# Fitting a helical minibinder to an SCP2 domain

The starting design is a 66-residue minibinder that lays its first and third helices against an SCP2 domain-containing protein from Alcaligenaceae.

Target sequence: MEPQAMPARDMSGAQLAQRFCSRALSFSRPRLVNMDMLLRFGAHPVLVRIRDGRVASAETPAAPLPSCDVSLQASEQAWSRFWLAVPEAGWHDIFALSKRGELSIQGNLQPLMAHLQFVKDLLAIPREAQA

Starting binder: ESEIRDMYEAMQELLGDDEESEEAREIAKQFERYVEAAERGDPSAPEAKEAFLRAFQKFLEDLQNR

On binder helix 1, Asp6, Met7, Ala10 and Leu14 rest against the target's Leu116, Met113, Phe95 and Lys99, respectively. Binder Glu13 hydrogen-bonds to target His92 but lies close to the negative charge of target Asp93.

On binder helix 3, Leu53, Phe56 and Leu60 cover a hydrophobic patch formed by the target's Phe95, Ile105, Leu109 and Met113. Beside them, Gln57 and Gln64 hydrogen-bond to the target backbone at Gly107 and Ile105.

All structures and binding effects here are computed, and none was measured in a laboratory. Each mutant is made from, and compared with, the best design so far, called the template. Mutations always refer to the binder.

## Around the target's Met113

Leu53Val, on helix 3, improves predicted binding. Leucine touches target Gln110 and Met113, and the shorter valine keeps both while adding Leu109. Nearby, the backbone of binder Glu50 gains a hydrogen bond to target Gln110, and binder Gln57 gains one to the backbone of target Leu109, although binder Leu14 eases away from target Lys99. A smaller side chain may let the helix settle into a closer fit. This mutant becomes the template.

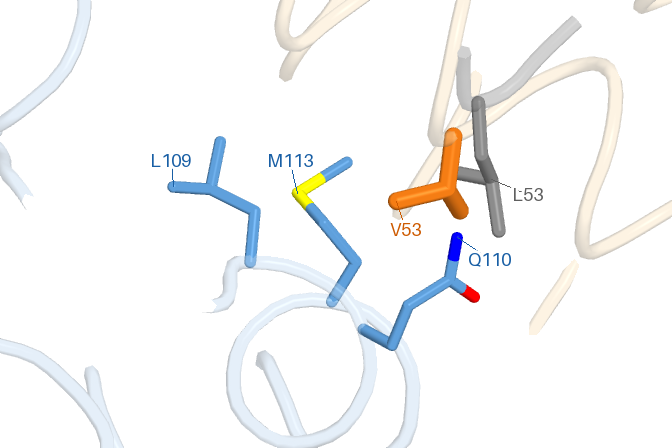
Leu53Val, with the old side chain in gray, the new one in orange, and target Leu109, Gln110 and Met113 in blue. These views use one predicted model apiece and draw its polar contacts as dashes; a bond that most other predictions lack is treated as absent in the text.

Met7Lys + Glu50Arg has a strongly negative predicted effect. In the template, Met7 lies against target Met113 and Glu50 against target Gln110. The mutant cannot be placed on the target with confidence, so there are no new contacts to interpret. A positive charge beside a hydrophobic surface could be costly, but this pair does not separate the two mutations.

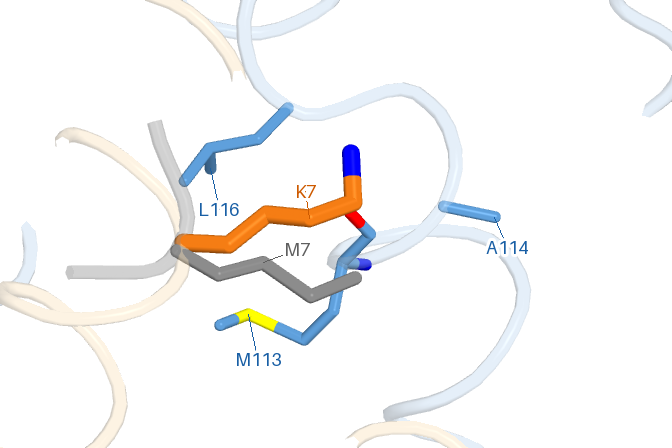
Met7Lys beside target Met113, Ala114 and Leu116.

With Met7Glu, predicted binding is essentially unchanged. Glutamate gives up methionine's packing and only grazes target Met113 and Leu116. Meanwhile, salt bridges appear from binder Glu3 to target Arg31 and from binder Asp6 to target Lys120, perhaps offsetting the loss. The template keeps Met7.

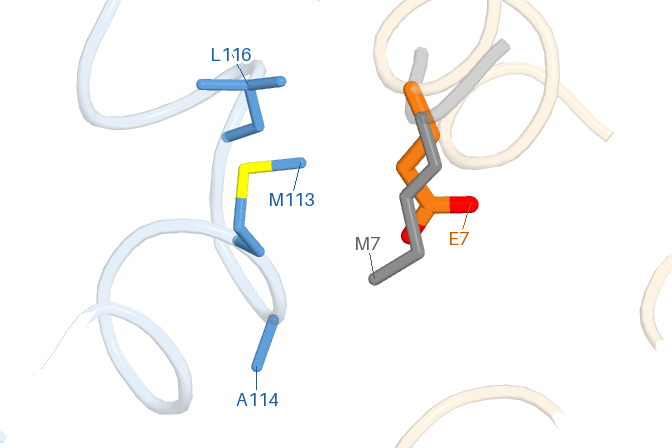
Met7Glu beside target Met113, Ala114 and Leu116.

## Helix 1 near Phe95, helix 3 near Met113

Glu13Gln + Val53Leu comes out far behind in the prediction. Glutamine removes the negative charge beside target Asp93 and still touches Asp93 and Phe95, but it loses the hydrogen bond to His92 and the contact with Ala96. On helix 3, the restored leucine misses target Leu109, and binder Glu50 loses its backbone hydrogen bond to target Gln110. Since the pair undoes an earlier gain, the drop cannot be assigned to glutamine alone.

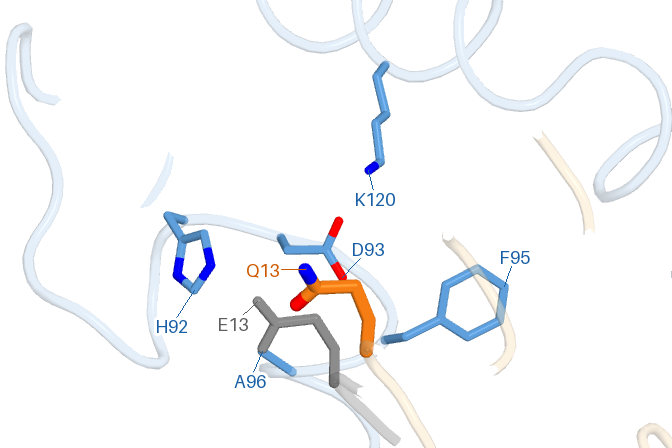
Glu13Gln among target His92, Asp93, Phe95, Ala96 and Lys120.

Leu14Val, late in helix 1, reduces predicted binding. Leucine only brushes the target, whereas valine packs against target Phe95 and its backbone hydrogen-bonds to target Lys99, which also gains a salt bridge with binder Asp18. However, binder Glu13 loses its hold on target His92 and Asp93, and binder Leu60 leaves target Leu109. Those losses, or valine's lower preference for helices, may outweigh the local gains.

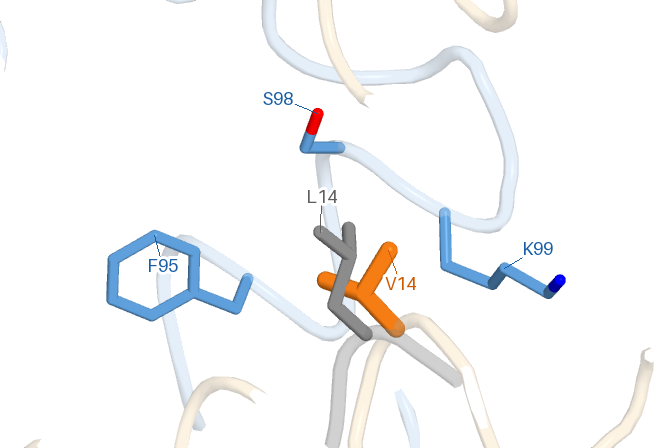
Leu14Val near target Phe95, Ser98 and Lys99.

Glu13Asn + Lys49Phe comes out ahead in the prediction. Asparagine gives up the hydrogen bond to target His92 and forms one to Asp93, while staying against Phe95 and Ala96. A likely repulsion thus becomes a polar pairing. On helix 3, Lys49 has no lasting target contact, but phenylalanine lies against target Met113 and Ala114, extending the hydrophobic interface.

Binder Met7 also reaches target Leu116 as binder Asp6 draws back from it, and binder Glu9 forms a salt bridge with target Lys120. Either mutation, or both, could account for the gain. Both join Val53 in the template.

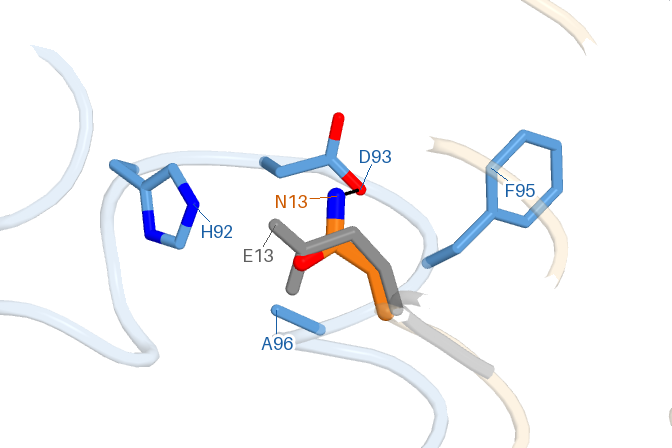
Glu13Asn among target His92, Asp93, Phe95 and Ala96.

## The rim of the interface and beyond

Asp6Ala, early in helix 1, is predicted to be harmless. Aspartate skims target Leu116 and Gln117, while alanine sits against them. Binder Glu3 gains contacts too, but binder Met7 loses its packing with target Met113 and Leu116. The exchange seems about even, and the template stays as it is.

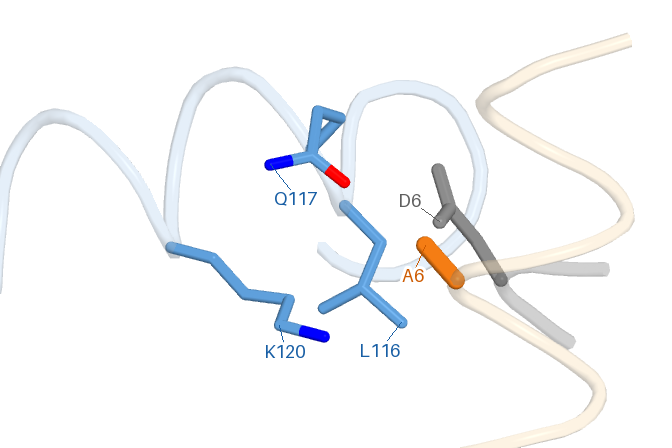
Asp6Ala near target Leu116, Gln117 and Lys120.

Asp18Glu, in the loop after helix 1, leaves predicted binding about the same. The longer side chain turns a faint contact with target Lys99 into a salt bridge. Charge pairs at an interface's edge compete with water and often add little, which may be the case here. The mutation is not kept.

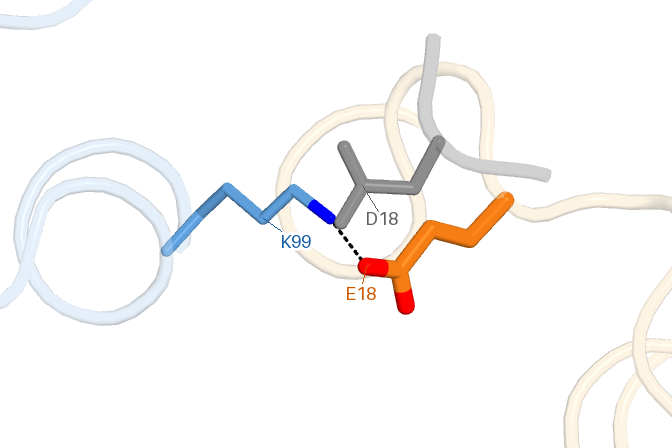
Asp18Glu beside target Lys99.

The predicted effect of Leu15Ala is neutral. At the end of helix 1, leucine hardly reaches target Lys99, and alanine makes no consistent contact. There is apparently little to lose, and the template retains leucine.

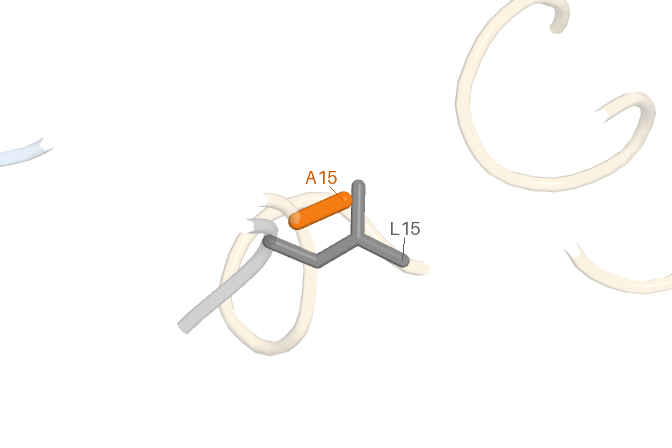
Leu15Ala, with no target residue near enough to draw.

Gln30Arg comes out level in the prediction and is not adopted. This position is on helix 2, where neither side chain engages the target. Helix 1 contacts nevertheless shift: binder Glu3 hydrogen-bonds to the target backbone at Leu116 and Gln117, while binder Met7 loses its packing. Nothing at position 30 directly explains that shift.

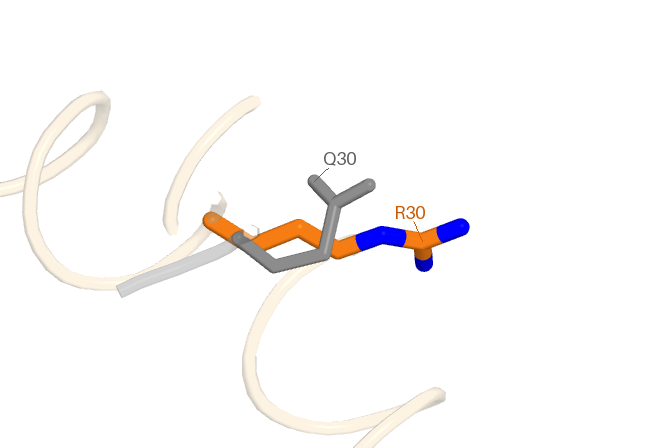
Gln30Arg, with no target residue within drawing range.

## Along the hydrophobic patch

Leu60Ile, on helix 3, makes little difference to predicted binding. Isoleucine keeps the contact with target Ile105 and trades Leu109 for Phe95, while binder Asn13 gains a hydrogen bond to target His92. The patch seems to accept either hydrophobic shape. Leu60 stays.

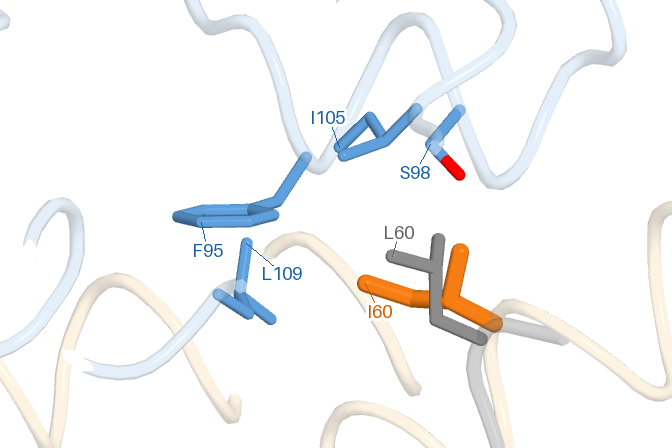
Leu60Ile among target Phe95, Ser98, Ile105 and Leu109.

Met7Asn + Gln30Arg sharply reduces predicted binding. Where methionine lies against target Met113 and Leu116, asparagine keeps Leu116 and hydrogen-bonds to the target backbone at Ala114, Leu116 and Gln117. Arg30 remains off the interface. The start of helix 1 gains contacts with target Arg31 and His115, but farther along, Glu9 loses its salt bridge to target Lys120, Ala10 its packing with target Phe95, and Asn13 its hydrogen bond to target Asp93.

Gln30Arg alone is neutral on this template, so Met7Asn is the likelier cause. Its new hydrogen bonds may draw helix 1 out of a more favorable position.

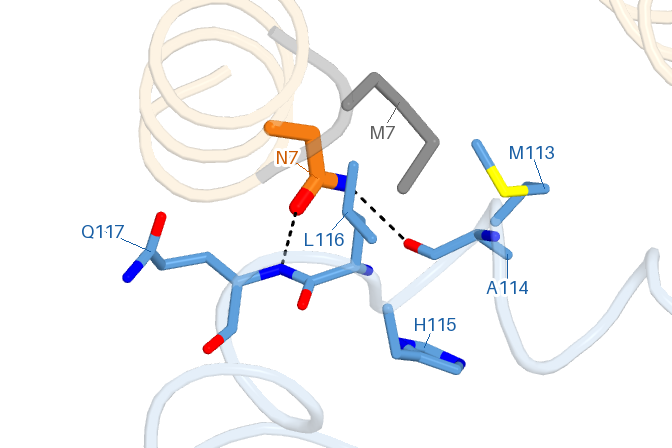
Met7Asn, with the old binder laid onto the new pose, beside target Met113, Ala114, His115, Leu116 and Gln117.

Val53Leu on its own is predicted to be very harmful. Leucine touches target Gln110 and Met113 but loses valine's contact with Leu109. Binder Glu50 loses both its packing and its backbone hydrogen bond to target Gln110, and new contacts, including binder Phe52 against target Met113, do not compensate. This isolated reversal supports the idea that leucine is too bulky for helix 3 to seat well.

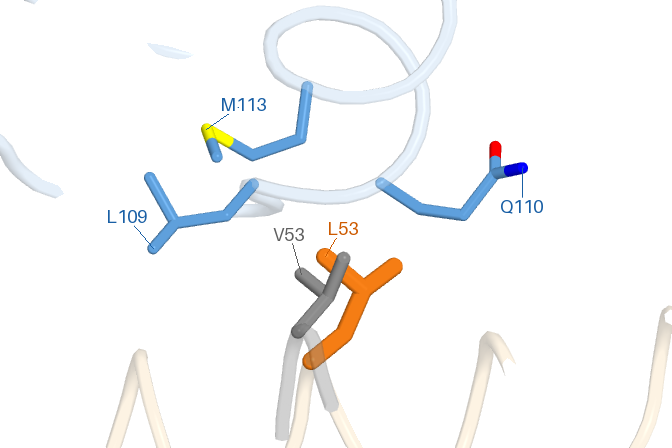
Val53Leu against target Leu109, Gln110 and Met113.

## The start of helix 1 and the face of helix 3

For Asp6Ala + Glu50Arg, predicted binding is roughly unchanged. Alanine again settles against target Leu116 and Gln117, with binder Glu3 gaining contacts and Met7 losing them. Arginine preserves glutamate's packing and backbone hydrogen bond with target Gln110. Neither mutation is carried forward.

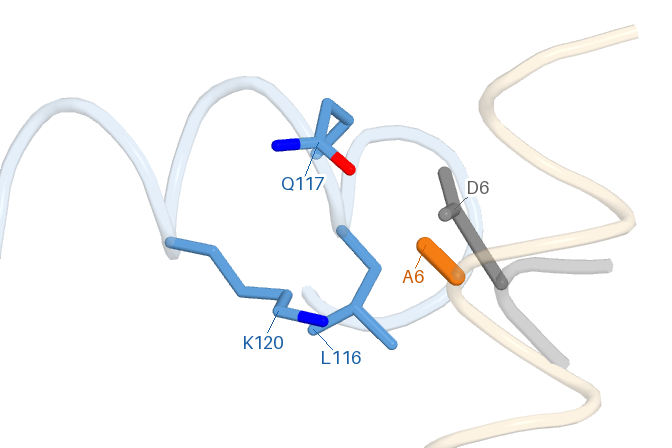
Asp6Ala, from the double mutant, near target Leu116, Gln117 and Lys120.

Glu3Gln has a neutral predicted effect. Removing the charge near the start of helix 1 costs a salt bridge with target Arg31, but glutamine hydrogen-bonds to the backbone of target Ala114 instead. One polar contact may stand in for the other, and the template keeps Glu3.

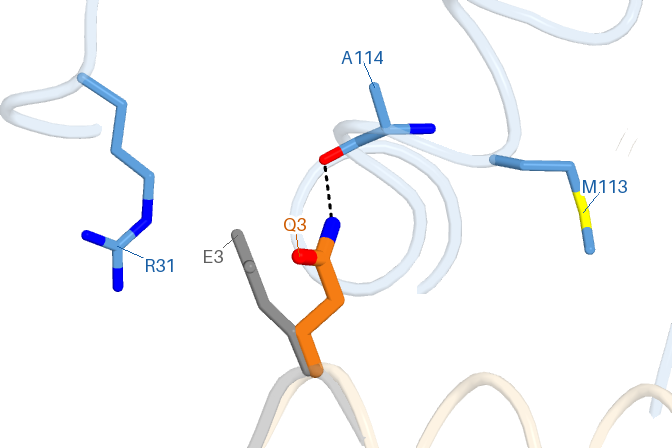
Glu3Gln near target Arg31, Met113 and Ala114.

Glu50Arg alone ties with the template in the prediction and is set aside. Both residues rest against target Gln110 and hydrogen-bond to it through their own backbone, which probably explains why reversing the charge matters so little. This points toward Met7Lys as the trouble in the earlier pair, although that mutant had a different template.

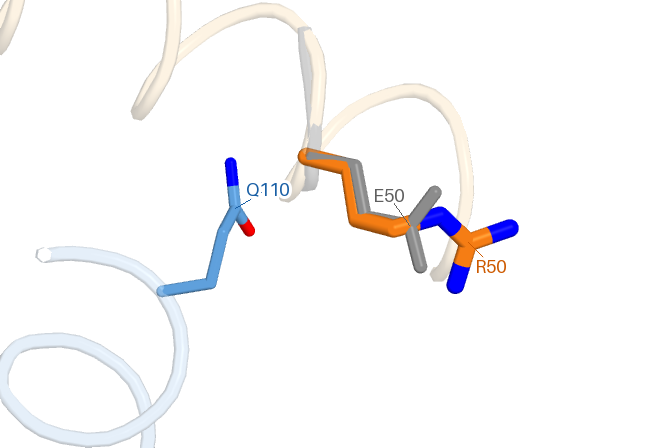
Glu50Arg beside target Gln110.

Glu50Gln is predicted to be harmless, with no gain to carry forward. The same packing and backbone hydrogen bond to target Gln110 persist. Negative, positive and neutral side chains all serve here, suggesting that backbone placement matters more than charge.

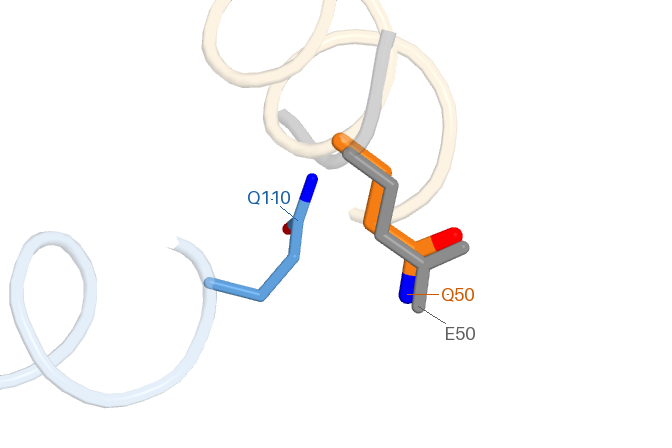
Glu50Gln beside target Gln110.

Asp6Ser + Val53Leu falls behind in the prediction. Serine sits closer than aspartate against target Leu116 and Gln117 and hydrogen-bonds to the latter. Leucine, however, again misses target Leu109, and binder Glu50 again parts from target Gln110. Given its effect alone, Val53Leu is the probable cause.

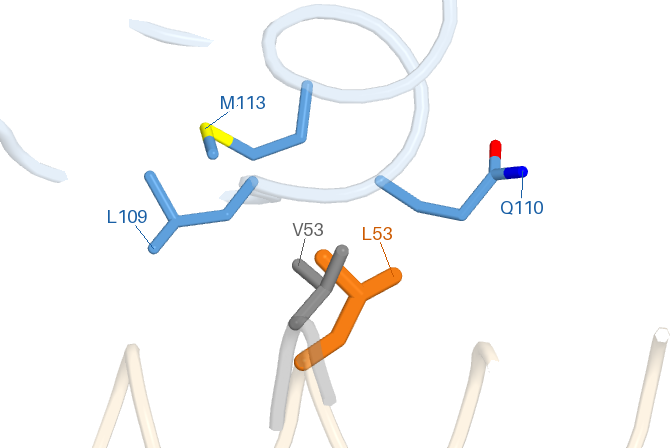
Val53Leu, from the double mutant, against target Leu109, Gln110 and Met113.

Leu63Phe, near the end of helix 3, has a negative predicted effect. Both side chains lie against target Lys99, so the larger ring finds no new partner. Elsewhere, binder Asp6 takes over from Met7 against target Leu116, and binder Phe52 meets target Met113. These contacts do not clearly explain the decline.

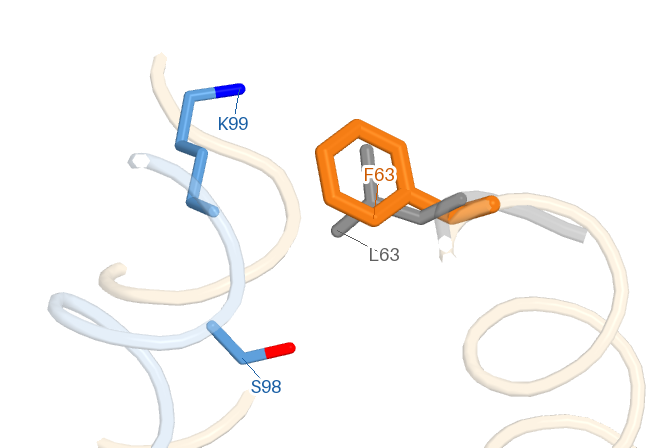
Leu63Phe near target Ser98 and Lys99.

## The whole interface

The best design is the template carrying Glu13Asn + Lys49Phe + Leu53Val. Its predicted binding is much improved over the start, and its interface is modelled with confidence.

Final binder: ESEIRDMYEAMQNLLGDDEESEEAREIAKQFERYVEAAERGDPSAPEAFEAFVRAFQKFLEDLQNR

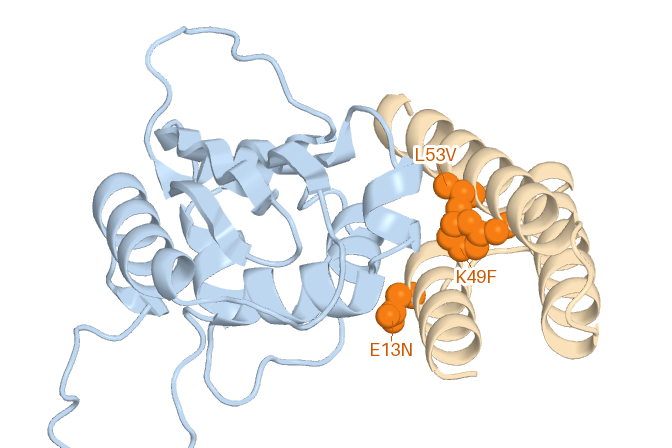
The final complex, with the target in pale blue, the binder in pale orange, and the side chains of Glu13Asn, Lys49Phe and Leu53Val as orange spheres.

The predictions favor a hydrophobic face over the target's Phe95, Ile105, Leu109, Met113 and Leu116, supplied by binder Met7, Ala10, Val53, Phe56 and Leu60. The clearest preference is for compact valine at position 53, while position 60 takes leucine or isoleucine. A short, neutral hydrogen-bonding residue at 13, beside target Asp93, and an aromatic one at 49, over target Met113 and Ala114, are favored as a pair.

Polar contacts frame that face. Binder Gln57 and Gln64, neither varied here, bond to the target backbone, and the backbone at binder position 50 bonds to target Gln110. Binder Glu3 and Glu9 pair with target Arg31 and Lys120, though the charges at binder positions 3, 6 and 50 can each be removed at little predicted cost.

The predictions disfavor leucine at 53, valine at 14, phenylalanine at 63, and probably lysine or asparagine at 7, even though glutamate is tolerated there. Above all, they favor keeping both helices seated, because a new local contact may not repay what is lost elsewhere along the interface.